Researcher: The target is coproporphyrinogen III oxidase from Brevibacillus.

Target sequence: MPLTHEFFLIRKEIMVDRQFYLSPPHEGIVVIHDDIITYIWDSLMWIPTHNPGKRNFPADYGLNYHGVTIVQDGGAALLRDICLSWCTLFSLAPQTFQLKGAYTHSSGERIEEGGYEKIRCDRTELTKLLKDLANLADRALTDGYCILHIGI

Starting minibinder: DEFEKLIEEAKEVIEELEEKVKKGEKFSKEQIKRLKELYLKMFELRKGKELTEEEVEVFQKAIRFILAGELDDDDN

The two are predicted to dock like this:
């Protein structure tokens, strides 16, 4: 099974405390496998974001792969549009298809003995996931809401 | 088997942290530091592996506890 990124629709005023990360008080969740997130990663780097794991919630761009990220306002609108754009592109694919993932090799192997990960995709499932995230981001445009991302 | 040992060690630390949650106690800085070290090693060694549901759960719990533990840091 792949590791997963979690996206939560939360209210902006929720106090960030220990219980917040252990059990986020959310009104919606979308879960996406890491291999999909990493495949579209460069486009996610365009999104203005904030890091709630640091004092003063510094502004940045893109998701924190090994941490937490807040996506809100114009960033949420861009996340929505990026996901819908990928949806449109993937809707052109065959019903089942493969994406080329990261280059990997087993521990103890020589690097030239590895290969690229193959991400087996079902068009219907992949486009539904991306639409679900786009819809979550669209809901975050409502005043007082944002997206919380927990990486891996 | 190095990977499996790290998973078991992480599970032990997570269980200790879960007990502190039940008792309403703060996480120790040493426990959170240890979990972070384990996480990074497990993450590196997981490349090319097919993870079980149990192993994925350990990763998910670990990142949640690490994030929660970093909020307990003293801001002095």
């Amino acid at each position: 099974m792949p590791l997963t990124h979690e996206f939560f629709l939360i209210r902006k005023e929720i106090m960030v405390d220990r219980q917040f990360y252990l059990s986020p008080p959310h009104e919606g969740i979308v879960v996406i496998h890491d291999d999909i997130i990493t495949y579209i990663w460069d486009s996610l780097m365009w999104i203005p974001t904030h890091n709630p794991g640091k004092r003063n919630f510094p502004a940045d761009y893109g998701l924190n792969y090994h941490g937490v990220t807040i996506v809100q306002d114009g960033g949420a609108a861009l996340l929505r549009d990026i996901c819908l754009s990928w949806c449109t592109l993937f809707s052109l694919a065959p019903q089942t298809f493969q994406l080329k993932g990261a280059y990997t090799h087993s521990s103890g192997e020589r690097i030239e003995e590895g290969g690229y990960e193959k991400i087996r995709c079902d068009r219907t499932e992949l486009t539904k996931l991306l639409k679900d995230l786009a819809n979550l981001a669209d809901r975050a445009l409502t005043d007082g809401y944002c997206i919380l991302h927990i990486g891996i | 088997d190095e990977f499996e040992k790290l998973i078991e060690e992480a599970k032990e630390v997570i269980e200790e942290l879960e007990e502190k949650v039940k008792k309403g106690e703060k996480f120790s800085k040493e426990q959170i530091k240890r979990l972070k070290e384990l996480y990074l090693k497990m993450f590196e060694l997981r490349k090319g592996k097919e993870l079980t549901e149990e192993e994925v759960e350990v990763f998910q719990k670990a990142i949640r506890f690490i994030l929660a533990g970093e909020l307990d840091d003293d801001d002095n």

Modeller: All structures and binding changes here are computed predictions, not measurements.

Researcher: I need a binder at least as good as the starting one. Does F65→V with L71→R clear that bar?

Modeller: No, it is predicted to fall short. In binder helix 3, the smaller V65 nearly loses contact with target L22. R71 hydrogen-bonds to target V16's backbone but gives up leucine's packing against that residue. Lost nonpolar contact may explain the drop, and the starting design remains the parent sequence.

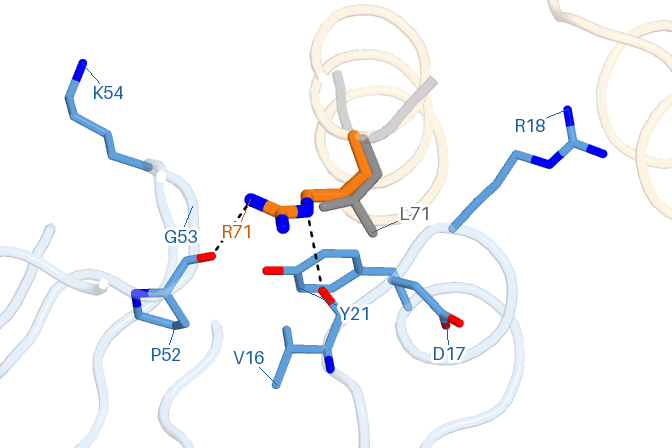
L71→R near target V16, D17 and Y21, with the old side chain gray, the new one orange and the target blue. Only one of the repeated predictions is pictured each time, with dashes for its possible hydrogen bonds; a bond that most other predictions lack is treated as absent in the text.

Researcher: Is Q60→R with F65→Y and D75→N an upgrade?

Modeller: Yes, a predicted upgrade, and it becomes the parent sequence. Binder position 60 trades a hydrogen bond to target T4 for packing and a salt bridge with target E6. Y65 keeps the contact with target L22, while N75 has no steady partner. The charge pairing is a plausible cause, though it isn't isolated.

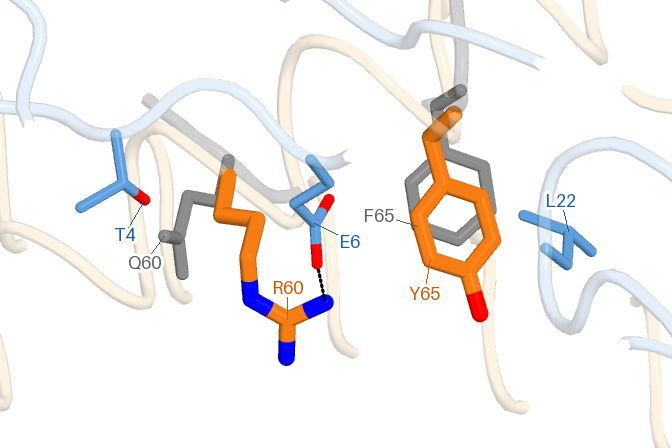
Q60→R and F65→Y with target T4, E6 and L22.

Researcher: How does binding shift, if at all, with I63→M?

Modeller: It shifts upward in the prediction, so M63 is carried forward. This helix 3 residue still rests against target I152 and now reaches target H66 too. Methionine's longer, flexible side chain probably fills the space better than branched isoleucine.

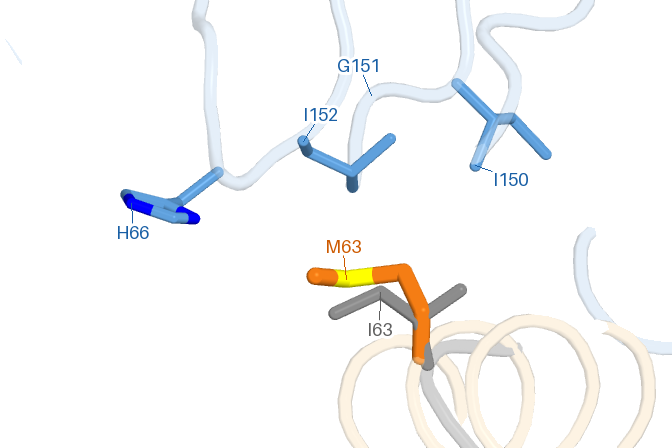
I63→M beside target H66 and I152.

Researcher: Determine whether binding rises after V21→I, L67→F and A68→E.

Modeller: No, predicted binding falls, and the parent sequence stays. I21 settles against target R18 and Q19, and F67 adds target P52 and G53. However, E68 loses alanine's contact with target L22, as does binder Y65. A charged side chain may suit that nonpolar spot poorly, but the larger ring at 67 could also be responsible.

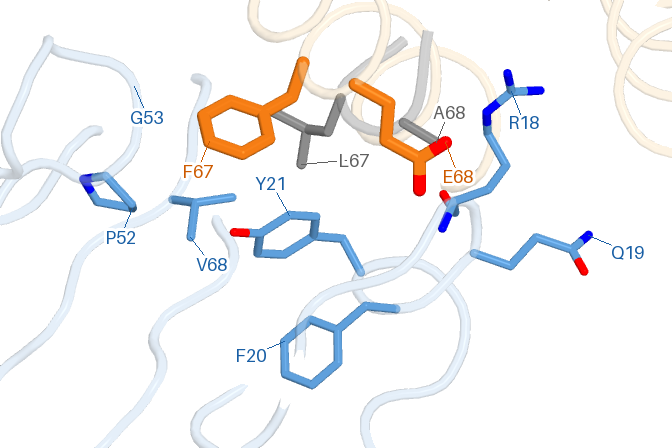
L67→F and A68→E near target R18, Y21, P52 and V68.

Researcher: Is V21→I alone expected to keep, gain or lose binding?

Modeller: It is likely to keep it, and isn't adopted. In binder helix 1, valine only grazes the target, whereas isoleucine lies against target R18 and L22 to no evident benefit. That points to position 67 or 68 for the previous round's loss.

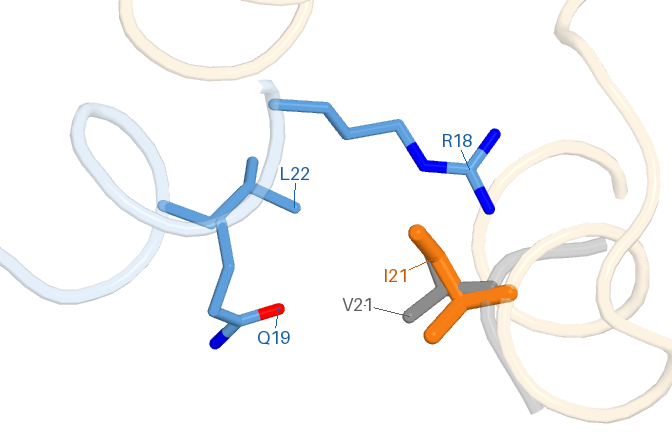
V21→I near target R18, Q19 and L22.

Researcher: Does L51→F strengthen binding?

Modeller: No, modelled binding stays about the same, so L51 remains. Either loop residue touches target L3 and makes a backbone hydrogen bond with target M1, a bond that needs no particular side chain. The ring finds no new partner, and binder M63 loses contact with target I152.

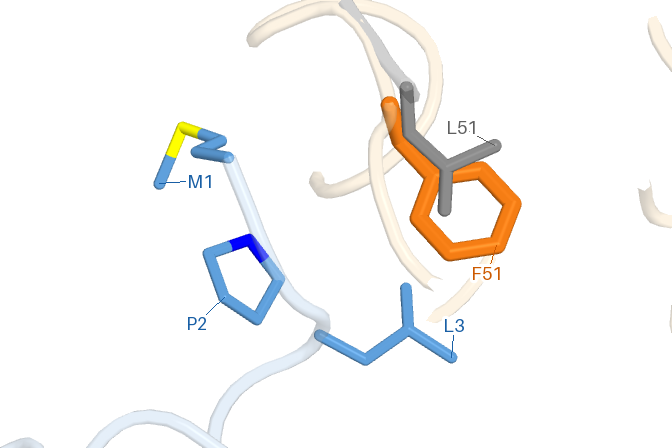
L51→F beside target M1, P2 and L3.

Researcher: Does Y65→F at least match the parent sequence?

Modeller: Yes, it is predicted to match it, though Y65 stays. Both rings lie against target L22, so the hydroxyl seems dispensable. This suggests that R60 contributed more than Y65 when they arrived together.

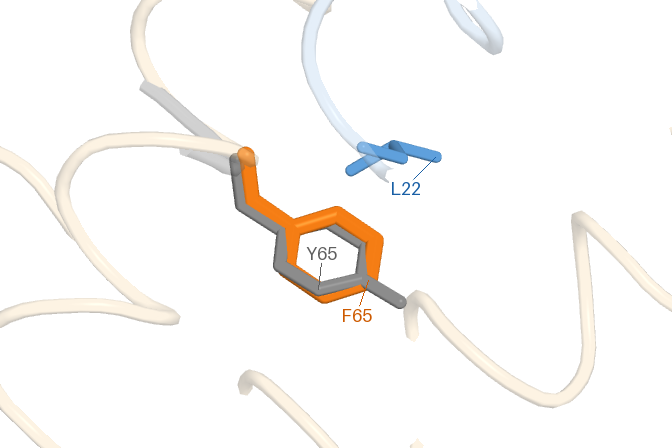
Y65→F next to target L22.

Researcher: Is Y39→W with F59→M and E70→H an upgrade?

Modeller: No, a predicted downgrade, and it is dropped. In binder helix 2, W39 touches target H66 and I152 but lacks tyrosine's hydrogen bond to the I152 backbone. M59 still meets target L3, and position 70 has no lasting contact either way. The missing bond or the lost ring at 59 could matter.

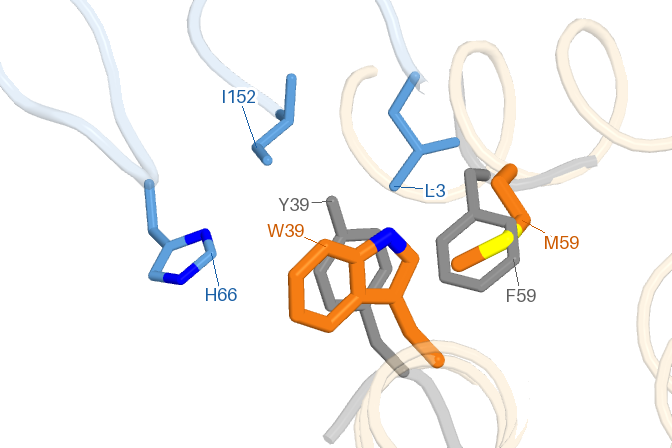
Y39→W and F59→M with target L3, H66 and I152.

Researcher: How does binding shift with Y39→L, Y65→F and L71→H?

Modeller: It doesn't shift appreciably in the prediction, so the parent sequence stands. L39 lets go of target I152, F65 keeps target L22, and H71 retains leucine's partners, target V16, D17 and Y21. The hydrogen bond from 39 therefore looks nonessential, unless something compensates, such as the new ring at 71 or binder R46's new contact with target L3.

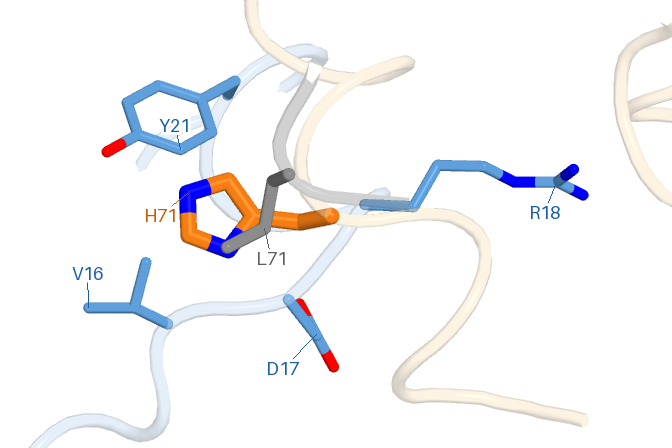
L71→H near target V16, D17 and Y21.

Researcher: Determine whether binding rises after Y39→H and L71→F.

Modeller: Yes, predicted binding rises, and this becomes the parent sequence. H39 keeps the hydrogen bond to target I152's backbone, without tyrosine's packing. F71 meets the same target residues as leucine, V16, D17 and Y21. Its broad ring may cover them better, but the contacts don't show which replacement helps.

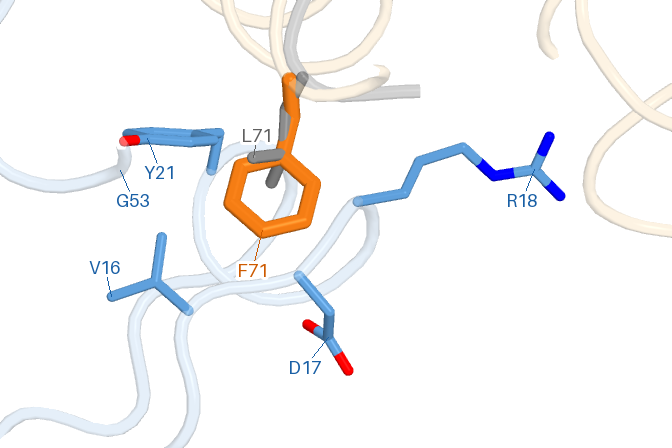
L71→F beside target V16, D17 and Y21.

Researcher: Should K26→Y with S28→L keep, gain or lose binding?

Modeller: It is likely to keep it, and neither is retained. In this binder loop, tyrosine only brushes target R18, as lysine does, and position 28 stays clear of the target. The added nonpolar bulk apparently has little to cover.

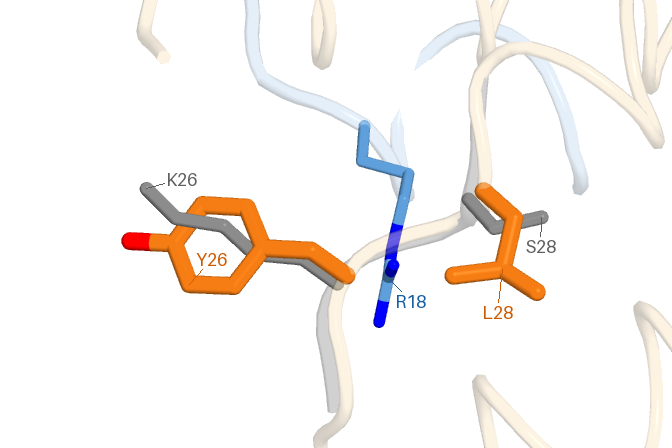
K26→Y and S28→L with target R18.

Researcher: Does L45→A with D72→E strengthen binding?

Modeller: No, computed binding is about the same, and the parent sequence is unchanged. Position 45 makes no steady contact before or after. The longer E72 reaches target R18 and forms a salt bridge that aspartate lacks. Such a pair on a loop may gain little because water competes for both charges.

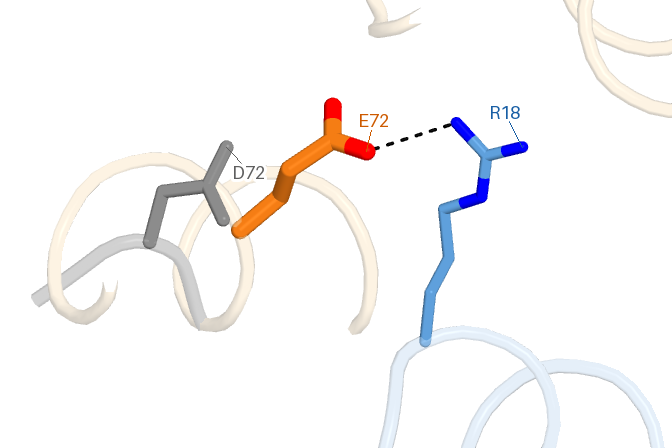
D72→E with target R18.

Researcher: Does E9→Q do at least as well as the parent sequence?

Modeller: Yes, it matches it in the prediction, but isn't carried forward. Neither side chain at this helix 1 position engages the target. Binder R60 regains its salt bridge with target E6, which seems to come and go between models.

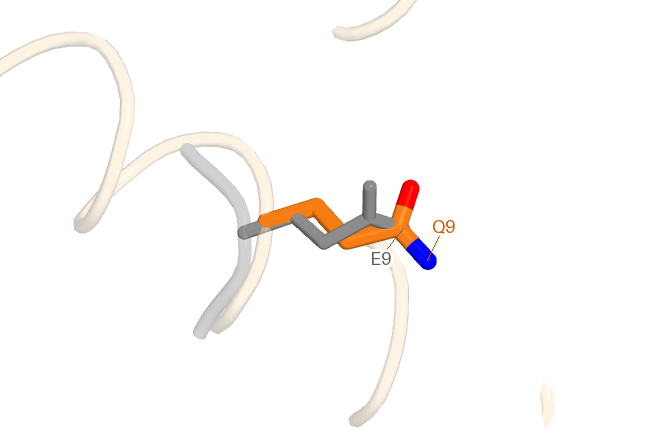
E9→Q, with no target residue close enough to be drawn.

Researcher: Is R64→I with Y65→V an upgrade?

Modeller: No, a predicted downgrade, so both are discarded. Binder R64 forms a salt bridge with target E6 and a hydrogen bond to target L22's backbone. Isoleucine can make neither, although it lies against target Y21 and L22. V65 also loses the ring's hold on L22, so either replacement could be costly.

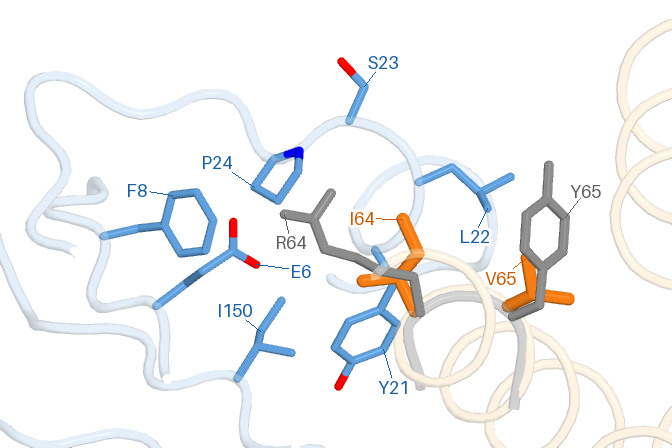
R64→I and Y65→V near target E6, Y21 and L22.

Researcher: Which way does binding shift with F27→H, L51→I and N76→I?

Modeller: It is predicted to shift downward, and the parent sequence stays. Binder F27 rests on target R18, as aromatic rings often do with arginine, while the smaller, more polar histidine hardly reaches it. I51 preserves the contacts with target M1 and L3, and position 76 remains free. That makes F27→H the likeliest cause.

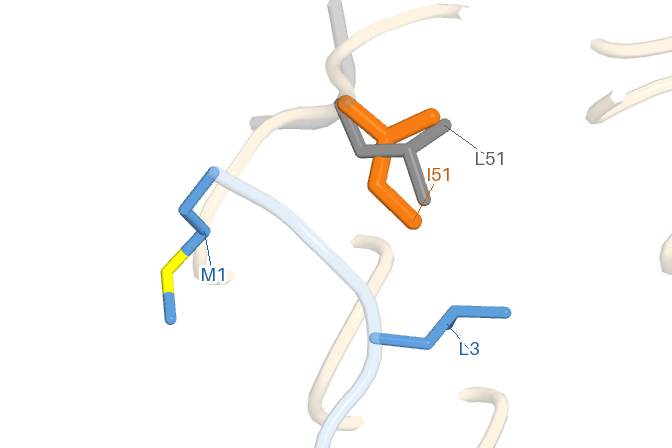
L51→I beside target M1 and L3.

Researcher: Determine whether binding rises after F27→W, F43→Y and F59→R.

Modeller: No, modelled binding falls, and none is kept. W27 adds target L22 to its R18 contact. Y43 keeps target Y65, H66 and I152 but loses L3, and R59 puts a charge beside that leucine. Binder H39's hydrogen bond disappears too. Disturbing this nonpolar cluster may outweigh a new salt bridge between binder K49 and target E117.

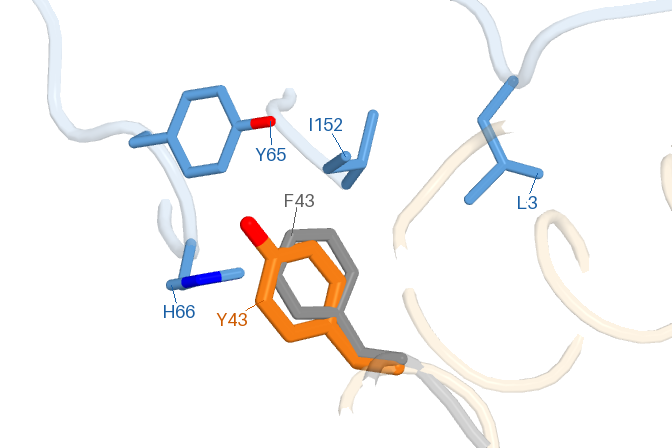
F43→Y with target L3, Y65, H66 and I152.

Researcher: Is E25→R with E50→D and E53→Q expected to keep, gain or lose binding?

Modeller: It is likely to keep it, leaving the parent sequence in place. Position 25 bonds to target R18 through its own backbone, which probably explains why reversing its charge is tolerated. Q53 touches target M1 as glutamate does, and D50 adds a hydrogen bond to M1's backbone without apparent benefit.

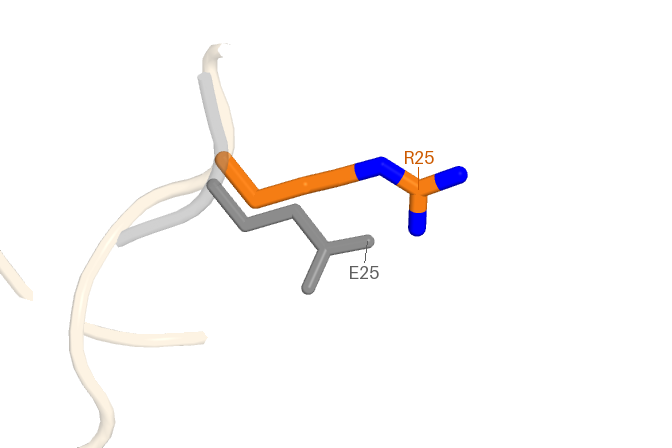
E25→R, shown without target residues because none is close enough.

Researcher: Does A68→F strengthen binding?

Modeller: No, predicted binding gets weaker, so A68 stays. The ring adds target Q19 to alanine's partners, R18 and L22. Yet binder F27 loses target R18, and H39 loses its bond to target I152. The site seems too tight for a large residue, which would also fit the earlier loss with glutamate.

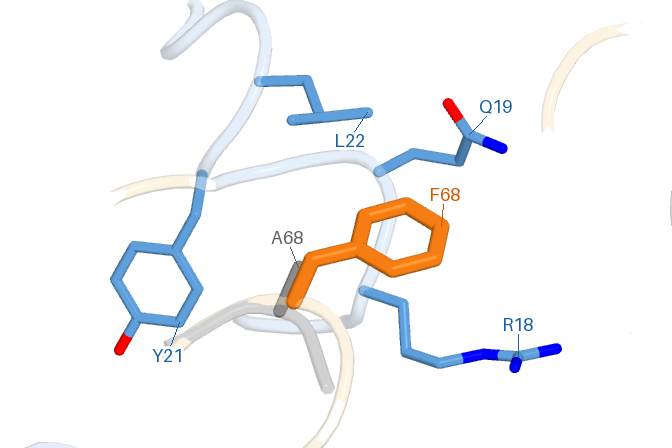
A68→F among target R18, Q19, Y21 and L22.

Researcher: Which design is best overall?

Modeller: The one carrying Y39→H, Q60→R, I63→M, F65→Y, L71→F and D75→N. It is predicted to bind far better than the starting design, with a confidently modelled interface.

Final sequence: DEFEKLIEEAKEVIEELEEKVKKGEKFSKEQIKRLKELHLKMFELRKGKELTEEEVEVFRKAMRYILAGEFDDDNN

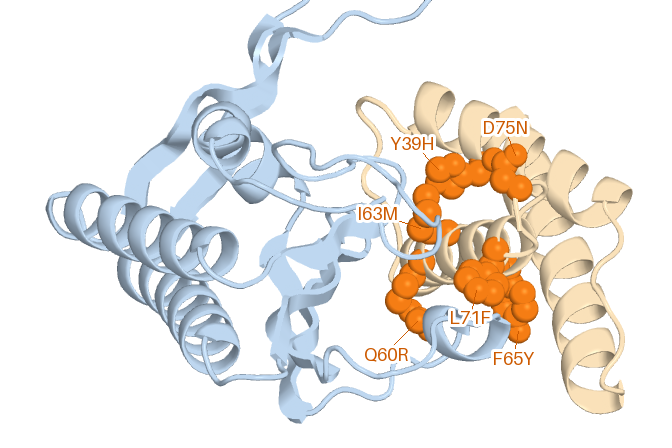
The whole final complex, with the target pale blue, the binder pale orange and side chains that differ from the start as orange spheres.

Researcher: What does this target want from a binder?

Modeller: The predictions favor nonpolar cover for target L3, H66 and I152, supplied by binder F43, L51, V56, F59 and M63, with methionine at 63 the one isolated gain. Histidine at 39 can bond to target I152's backbone, and arginines at 60 and 64 suit target E6. Along target V16 to L22, they favor aromatic rings at binder 27, 65 and 71, leucine at 67 and a small residue at 68.

They argue against bulk at 68 and, less certainly because other replacements came along, valine at 65, losing R64, or added polarity at 27, 43 and 59. Extra contacts from binder 21, 50 and 72 bring no predicted gain.